The starting design was a 118-residue nanobody modelled against a glutaredoxin domain-containing protein from Candidatus Schekmanbacteria, or possibly one domain of it. All structures and outcomes here are computed predictions, and none was tested in an experiment.

Target sequence: MNYDGILFLLRNDKKFCPNCEELRSIWLQNNLSKKIEIKHIDWEDRSEVIKALGEKGCPQFQILTDDKIPGIEVKEYNRNRYLTSVYDISLWWNKKYGAPVRASKE

Starting nanobody: QVQLQESGGGLVQAGGSLRLSCAGSGRTSGIFLMAWFRQAPGKEREFVSSIIVLDDSTVYRDSVKGRFTIARDNAANAVYLQMNSLKPEDTAVYYCAAWVSGSKGFYWGQGTQVTVSS

Structure prediction before any mutation:
């Protein structure tokens, strides 16, 4: 499976992440399951996302392509490119797939 | 700007059922998700269930799966929590919550008490 990115979302058992749910909704409604892999992260064990992206927060979106989208400030950790806000992630998805942009730039 | 009003709490025996309701008013057009949380004395408020307004997709805390059902009524701007097979550990104040896209926090209702006796 050739994914364009990995979306790291909090598993909603002990803590609830509404930003994660907003991105999951966009992902589902815009049929992104063949383009973007979702990985669920447990509140108690964020080691996978920390190892990949250097930060423990959720949501995070790791970009696996070479795309460069103007107006989006991409973060980098050990050559892995990523985004951490609903606005930036949904804007990247908008430019790549035509999915809606959510939230506002903070 | 979103006001939420819960109802339907009360005292019930273990194994019994209750149905909580939450009516939303004010500027409800931006709500993308409604949820139920609960808080037992001396504990942190914890997630119970959520429903996405646009597509009615749901999430449940593992300990309530198969016993609780969240549903909503778009015409009434309302969300419901059907609670079956209630256990004493379900005793808590239950809060309705709404998340507006781009907000920094939930809008909260006042809470409704659910007490499950053994």
């Amino acid at each position: 499976m050739n994914y364009d990115g990995i979306l790291f979302l909090l598993r909603n058992d002990k803590k609830f992440c509404p930003n994660c749910e907003e991105l999951r909704s966009i992902w589902l409604q815009n049929n992104l399951s063949k383009k973007i892999e979702i990985k669920h992260i447990d509140w108690e064990d964020r080691s996978e996302v920390i190892k990949a992206l250097g930060e423990k927060g959720c949501p995070q979106f790791q970009i696996l392509t070479d795309d460069k989208i103007p107006g989006i400030e991409v973060k980098e950790y050990n050559r892995n490119r990523y985004l951490t806000s609903v606005y930036d992630i949904s804007l990247w998805w908008n430019k790549k797939y035509g999915a809606p942009v959510r939230a506002s730039k903070e | 700007q979103v006001q939420l009003q819960e109802s339907g709490g009360g005292l019930v025996q273990a194994g019994g059922s209750l149905r909580l309701s939450c009516a939303g008013s004010g500027r409800t057009s931006g709500i993308f998700l409604m949820a139920w949380f609960r808080q037992a004395p001396g504990k942190e408020r914890e997630f119970v269930s959520s429903i996405i307004v646009l597509d009615d997709s749901t999430v449940y805390r593992d300990s309530v799966k198969g016993r609780f059902t969240i549903a909503r009524d778009n015409a009434a701007n309302a969300v419901y929590l059907q609670m079956n097979s209630l256990k004493p550990e379900d005793t808590a104040v239950y809060y309705c919550a709404a998340w507006v896209s781009g907000s920094k926090g939930f809008y909260w209702g006042q809470g409704t008490q659910v007490t499950v006796s053994s």

Residues are numbered sequentially along each chain, without an antibody numbering scheme. The nanobody gathered L33, F37, F47, S50 and F106 around F16 in a target loop, while W99 and F106 rested on the target's helical P18. In CDR1, F32 lay against target E21 and E22, and in CDR3, S101 hydrogen-bonded to target E22 and the backbone of target A103. CDR2 reached the target's Q29 through L54 and D55, and its N12 through V59. From the framework, E44 formed a salt bridge with target K15, and R61 hydrogen-bonded to the backbone of target D13, whose negative charge sat near the nanobody's D62.

This design was the first lead. Every replacement below was made in the nanobody.

## Candidate 1: L33R and L54T

L33R replaced a CDR1 leucine touching target F16, and L54T a CDR2 leucine touching target Q29. The pair was a large predicted loss for binding. No reliable pose emerged. A charged arginine probably suited the nonpolar F16 contact poorly, though either replacement could have contributed.

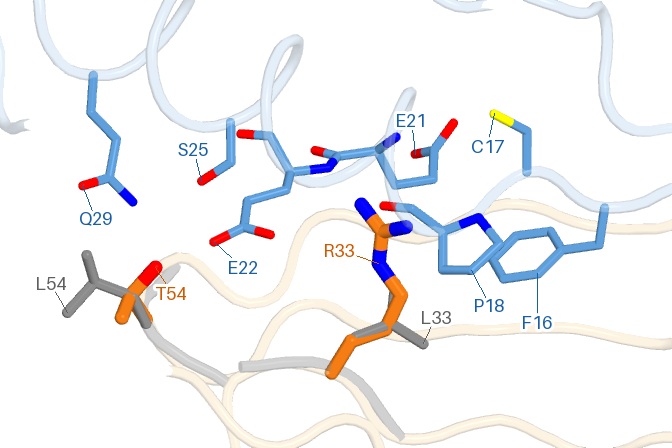
L33R and L54T are laid onto the earlier pose near target F16, P18 and Q29, with old side chains gray, new ones orange and target residues blue. In every panel, a dashed line is a polar contact in that particular model; the text goes by what most predictions agree on, which may be fewer bonds.

## Candidate 2: S103G and F106W

In CDR3, S103G removed a serine with no steady contact, and F106W enlarged a ring resting on target F16 and P18. Versus the current lead, the candidate was predicted to bind better and took its place.

W106 kept the old ring's partners, and the G103 backbone hydrogen-bonded to target N19. W99 also gained packing and a hydrogen bond with N19, while V59 now met target F16. Glycine's flexibility and the broader ring may have helped the loop settle, but their effects were not separated.

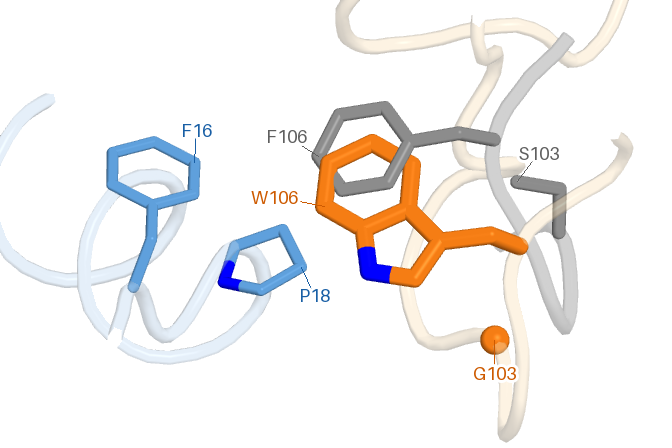
F106W and S103G are shown with target F16 and P18.

## Candidate 3: V59H and W99F

V59H altered a CDR2 contact with target F16. W99F shrank the CDR3 ring that packed against target P18 and N19 and hydrogen-bonded to N19. All told, the variant was predicted to bind much more weakly. Its placement was uncertain. Phenylalanine lacks tryptophan's hydrogen-bond donor, and histidine may have been too bulky or polar beside F16.

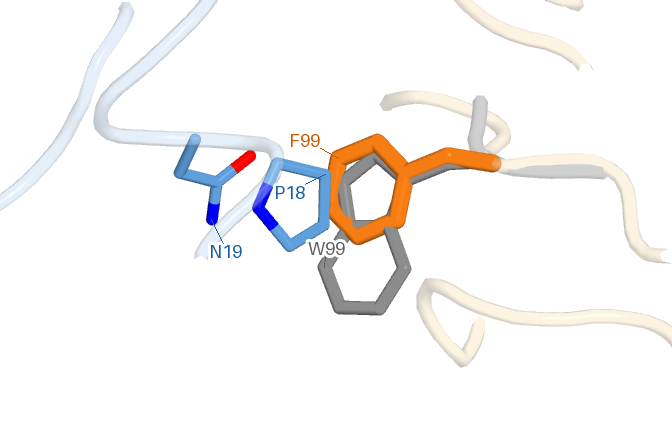
W99F is laid onto the earlier pose beside target P18 and N19.

## Candidate 4: S50Q and G103P

S50Q lengthened a CDR2 side chain against target F16, and G103P replaced the glycine whose backbone bonded to target N19. These replacements seemed to leave predicted affinity far lower. No convincing complex formed. Glutamine may have crowded F16, and proline may have restricted the loop's shape.

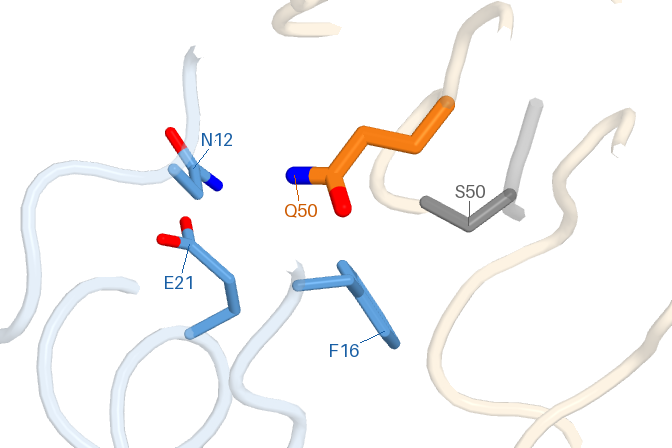
S50Q is shown with target N12, F16 and E21.

## Candidate 5: F32Y, L33M, S101T and G103L

F32Y and L33M changed the CDR1 contacts with target E21, E22 and F16. S101T and G103L changed the CDR3 residues bonded to target E22, A103 and N19. As a result, computed affinity decreased sharply. The pose was unresolved, and with so many interface residues altered, no single cause stood out.

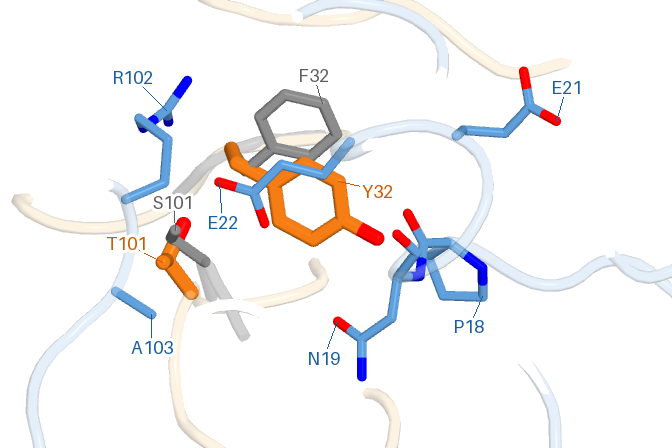
F32Y and S101T are laid onto the earlier pose near target E21, E22 and A103.

## Candidate 6: F32I and G103Y

F32I removed the ring lying against target E21 and E22, while G103Y put a ring on the residue bonded to target N19. There was reason to expect much weaker binding. The candidate had no dependable pose. A flat ring may cover the glutamates' carbon stems better than branched isoleucine, and tyrosine may not have fitted at 103.

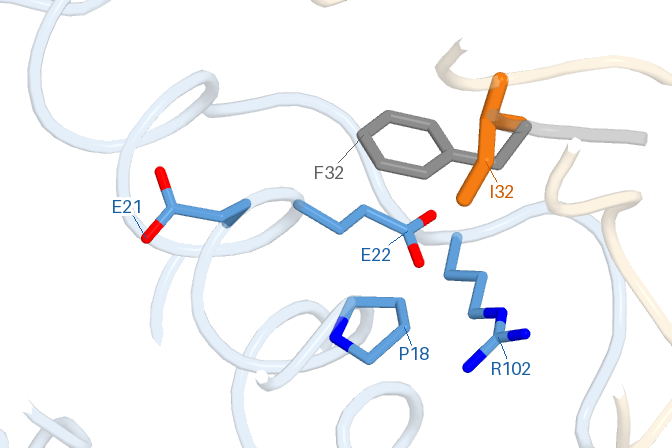
F32I is shown with target P18, E21, E22 and R102.

## Candidate 7: L33I

L33I swapped the leucine on target F16 for its isomer. This was a large predicted loss for binding. I33 still touched F16 and also reached target P18, but the salt bridge between nanobody E44 and target K15 disappeared. Branching closer to the backbone may have shifted the fit, suggesting that shape mattered here as well as hydrophobicity.

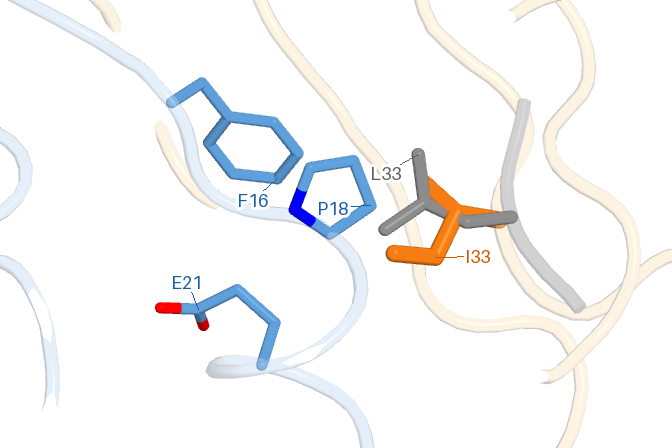
L33I is shown with target F16, P18 and E21.

## Candidate 8: S50Y, I52V, S101K and G103R

In CDR2, S50Y enlarged a contact with target F16, and I52V shortened a residue grazing target E21 and S25. S101K and G103R put positive charges where CDR3 bonded to target E22, A103 and N19. Versus the current lead, the candidate was predicted to bind far worse. It could not be placed reliably. Long side chains at previously small positions may have outweighed any attraction to the glutamates.

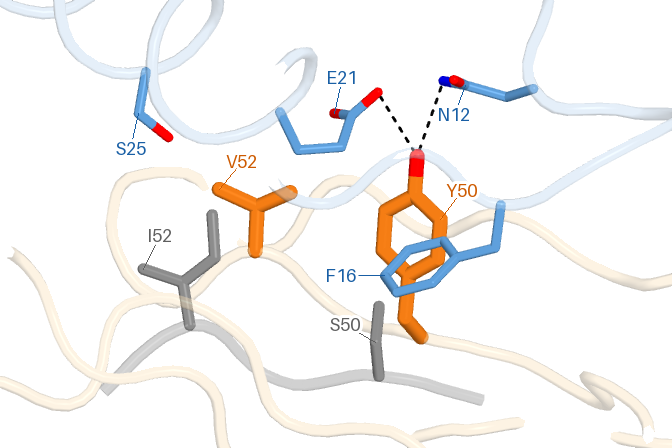
S50Y and I52V are shown with target N12, F16, E21 and S25.

## Candidate 9: L33V and G103A

L33V shortened the contact with target F16, and G103A added a methyl group to the residue bonded to target N19. All told, the variant was expected to bind much more weakly. No trustworthy pose was found. Valine branches as isoleucine does, so it may have shared that problem, and alanine's part remained unknown.

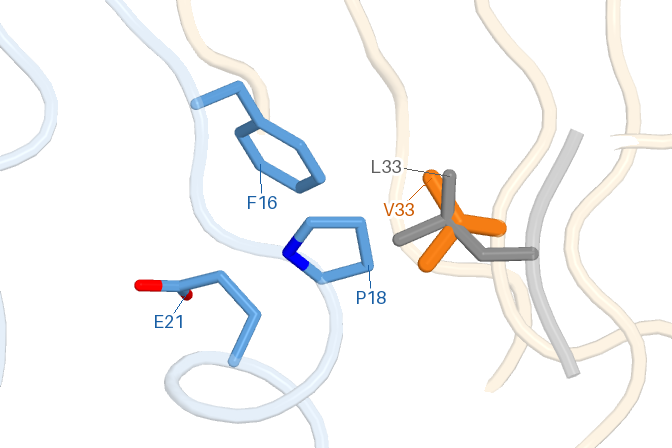
L33V is shown with target F16, P18 and E21.

## Candidate 10: F32H, W99H, S101W and G103Q

F32H and W99H put histidines in place of the rings on target E21, E22, P18 and N19. S101W and G103Q enlarged residues bonded to target E22, A103 and N19. The set appeared to leave modelled affinity far lower. The binding arrangement was unclear. Reduced ring surface and crowding in CDR3 were both plausible causes.

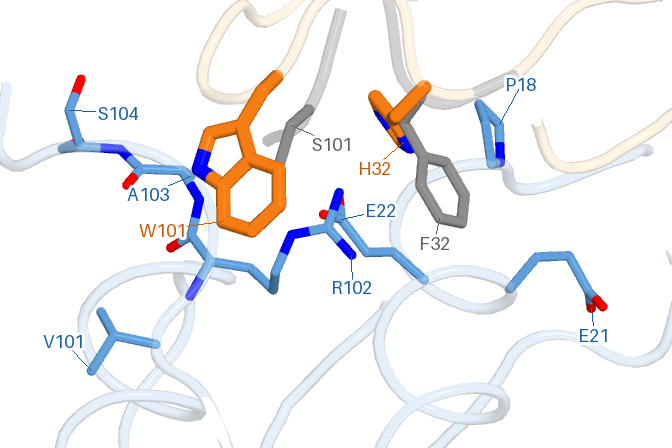
S101W and F32H are laid onto the earlier pose near target E21, E22, R102 and A103.

## Candidate 11: S50G, L54T, D55N and G103L

S50G removed a side chain touching target F16, and L54T changed one by then only brushing target R102. D55N and G103L replaced residues hydrogen-bonded to target Q29 and N19, respectively. As a result, predicted affinity decreased greatly.

G50, T54 and L103 made no steady contacts, and N55 only skimmed target S25 and Q29. W99 lost its hold on N19, and S101 lost its bond to target A103. Leucine at 103 may have displaced CDR3, although it was not tried alone.

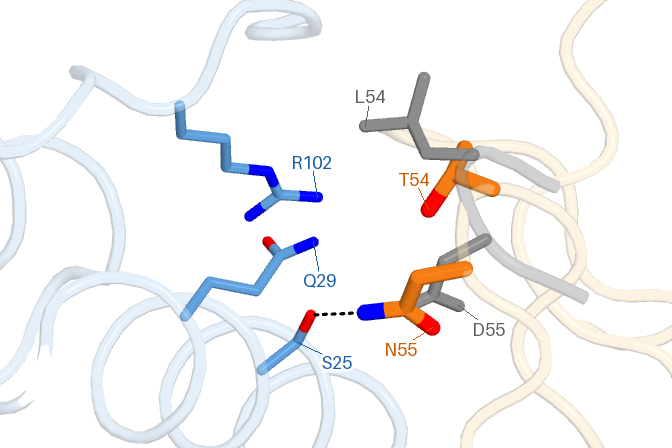
D55N and L54T are shown with target S25, Q29 and R102.

## Candidate 12: G105S

G105S replaced a CDR3 glycine that had no steady target contact. There was reason to expect stronger binding, and this candidate became the current lead. S105 made no steady contact either, so contacts did not explain the gain. Serine may have made the loop less flexible beside W106.

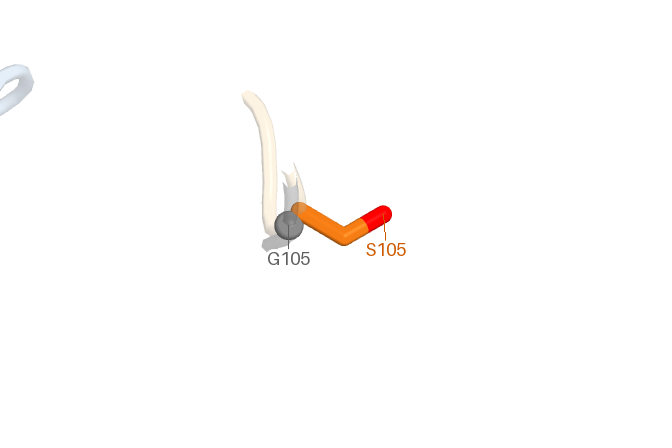
G105S is shown with no target residue close enough to be drawn.

## Candidate 13: F32Y and L33I

F32Y added a hydroxyl to the ring on target E21 and E22, and L33I reshaped the contact with target F16. Together they were a large predicted loss for binding. No pose was credible. L33I alone had been costly in the previous lead, so this said little about tyrosine.

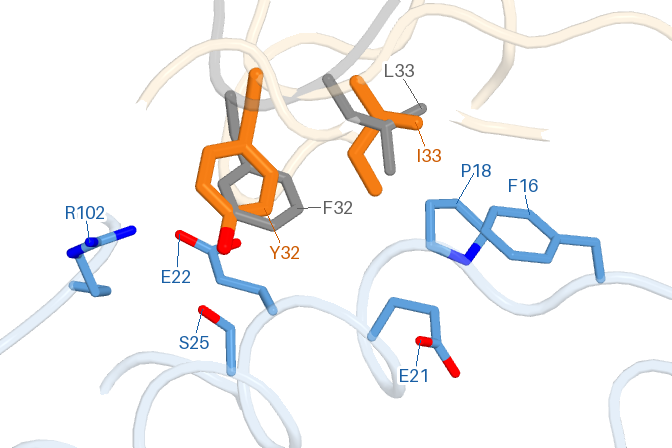
F32Y and L33I are shown with target F16, P18, E21 and E22.

## Candidate 14: F32R and W99L

F32R placed a positive charge at the contact with target E21 and E22, and W99L replaced the ring on target P18 and N19. Versus the current lead, modelled binding was far worse. With no reliable pose, there was no evidence of a new salt bridge. Losing both rings, along with tryptophan's hydrogen-bond donor, probably cost too much.

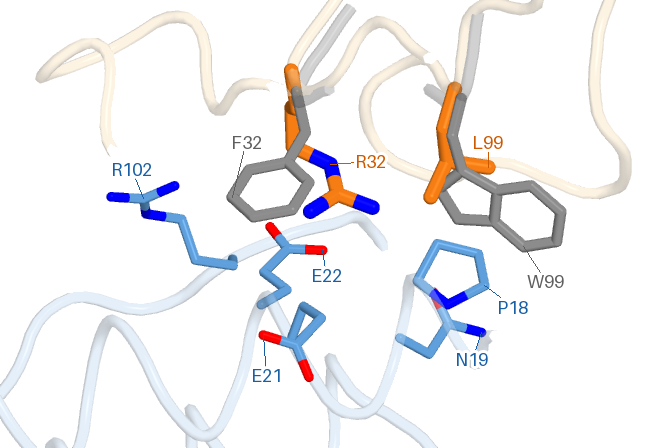
F32R and W99L are laid onto the earlier pose near target P18, N19, E21 and E22.

## Candidate 15: F32W, I52P, L54E and G102P

F32W enlarged the ring on target E21 and E22. I52P and L54E changed light contacts with target E21, S25 and R102, and G102P replaced a CDR3 glycine whose backbone bonded to E22. All told, the variant was predicted to bind much more weakly. Its position was in doubt. The prolines may have distorted both loops, obscuring the other replacements' effects.

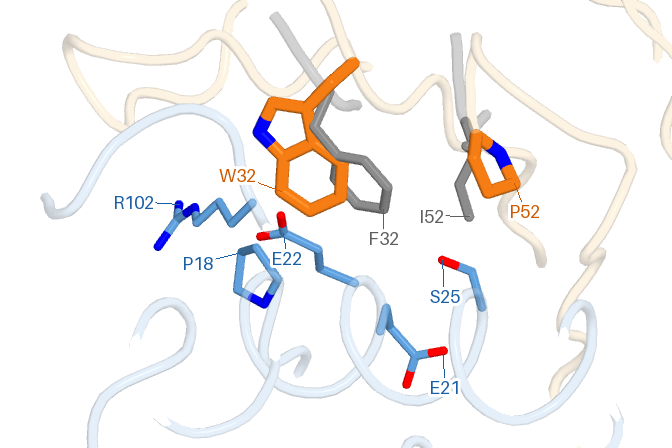
F32W and I52P are shown with target E21, E22 and S25.

## Candidate 16: D55N and D56G

In CDR2, D55N neutralized an aspartate by then only grazing target S25 and Q29, and D56G removed one with no steady contact. The pair seemed to leave predicted affinity higher, and it was carried forward.

N55 hydrogen-bonded to S25, while G56 stayed out of steady contact. Shedding negative charge may have helped near the helix carrying target E21 and E22. D55N had also appeared in candidate 11, so its value may depend on the accompanying changes.

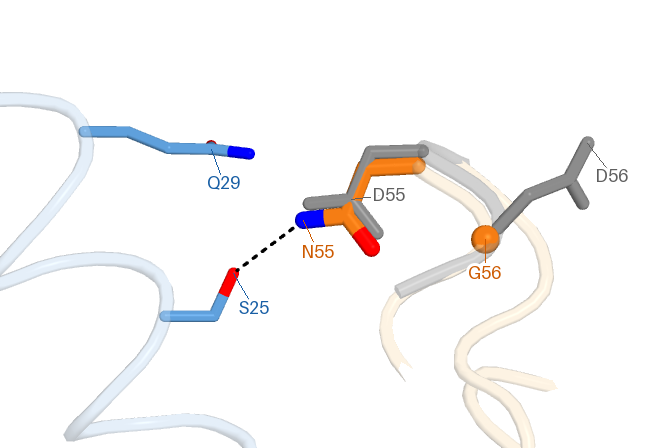
D55N and D56G are shown with target S25 and Q29.

## Candidate 17: S50T and G102R

S50T added a methyl group against target F16, and G102R replaced the glycine whose backbone bonded to target E22. As a result, computed affinity decreased steeply. No well-defined pose remained. Threonine may have crowded F16, or position 102 may have needed a backbone shape that favors glycine.

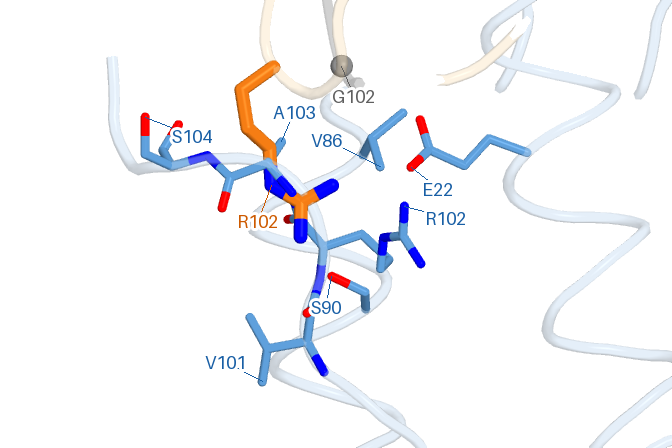
G102R is laid onto the earlier pose near target E22, V86, R102 and A103.

## Candidate 18: L54S, S57G, V100K and K104R

L54S in CDR2 and K104R in CDR3 changed residues that only brushed target R102 and E106, respectively. S57G and V100K changed residues in the same loops with no steady contacts. There was reason to expect stronger binding, and the candidate became the current lead.

None of the new residues touched the target steadily, leaving the gain unexplained by contacts. Added positive charge or altered loop shape may have helped.

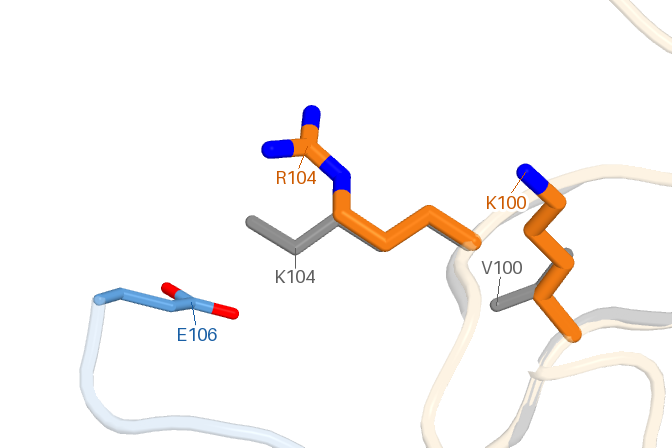
K104R and V100K are shown with target E106.

## What the target wants

Candidate 18 was the best design overall, with a confidently modelled interface and much stronger predicted binding than the start. It carried L54S, D55N, D56G, S57G, V100K, S103G, K104R, G105S and F106W.

Final nanobody: QVQLQESGGGLVQAGGSLRLSCAGSGRTSGIFLMAWFRQAPGKEREFVSSIIVSNGGTVYRDSVKGRFTIARDNAANAVYLQMNSLKPEDTAVYYCAAWKSGGRSWYWGQGTQVTVSS

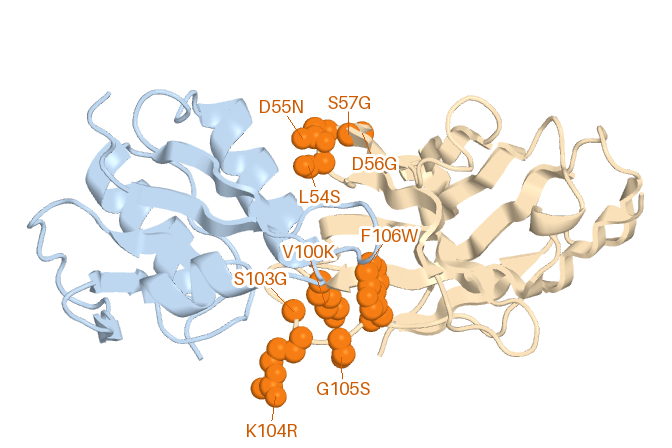
The final complex is shown with the target pale blue, the nanobody pale orange and the side chains that differ from the start as orange spheres.

The predictions favored a close, mostly nonpolar fit around target F16 and P18, supplied by nanobody L33, F47, S50, V59, W99 and W106. They favored keeping phenylalanine at 32 against target E21 and E22, and tryptophan at 99 to both pack against and hydrogen-bond to target N19. Small residues at nanobody positions 101 to 103, serine followed by two glycines, bonded to target E22, A103 and N19. At the edges, acidic E44 paired with target K15, and neutral N55 bonded to target S25.

The predictions argued against isoleucine at 33 and, less directly because those replacements came in groups, against changing F32, S50 or W99 or adding bulk or proline at 101 to 103. They favored preserving this core and varying the surrounding loop positions, with less negative charge in CDR2 and serine at 105.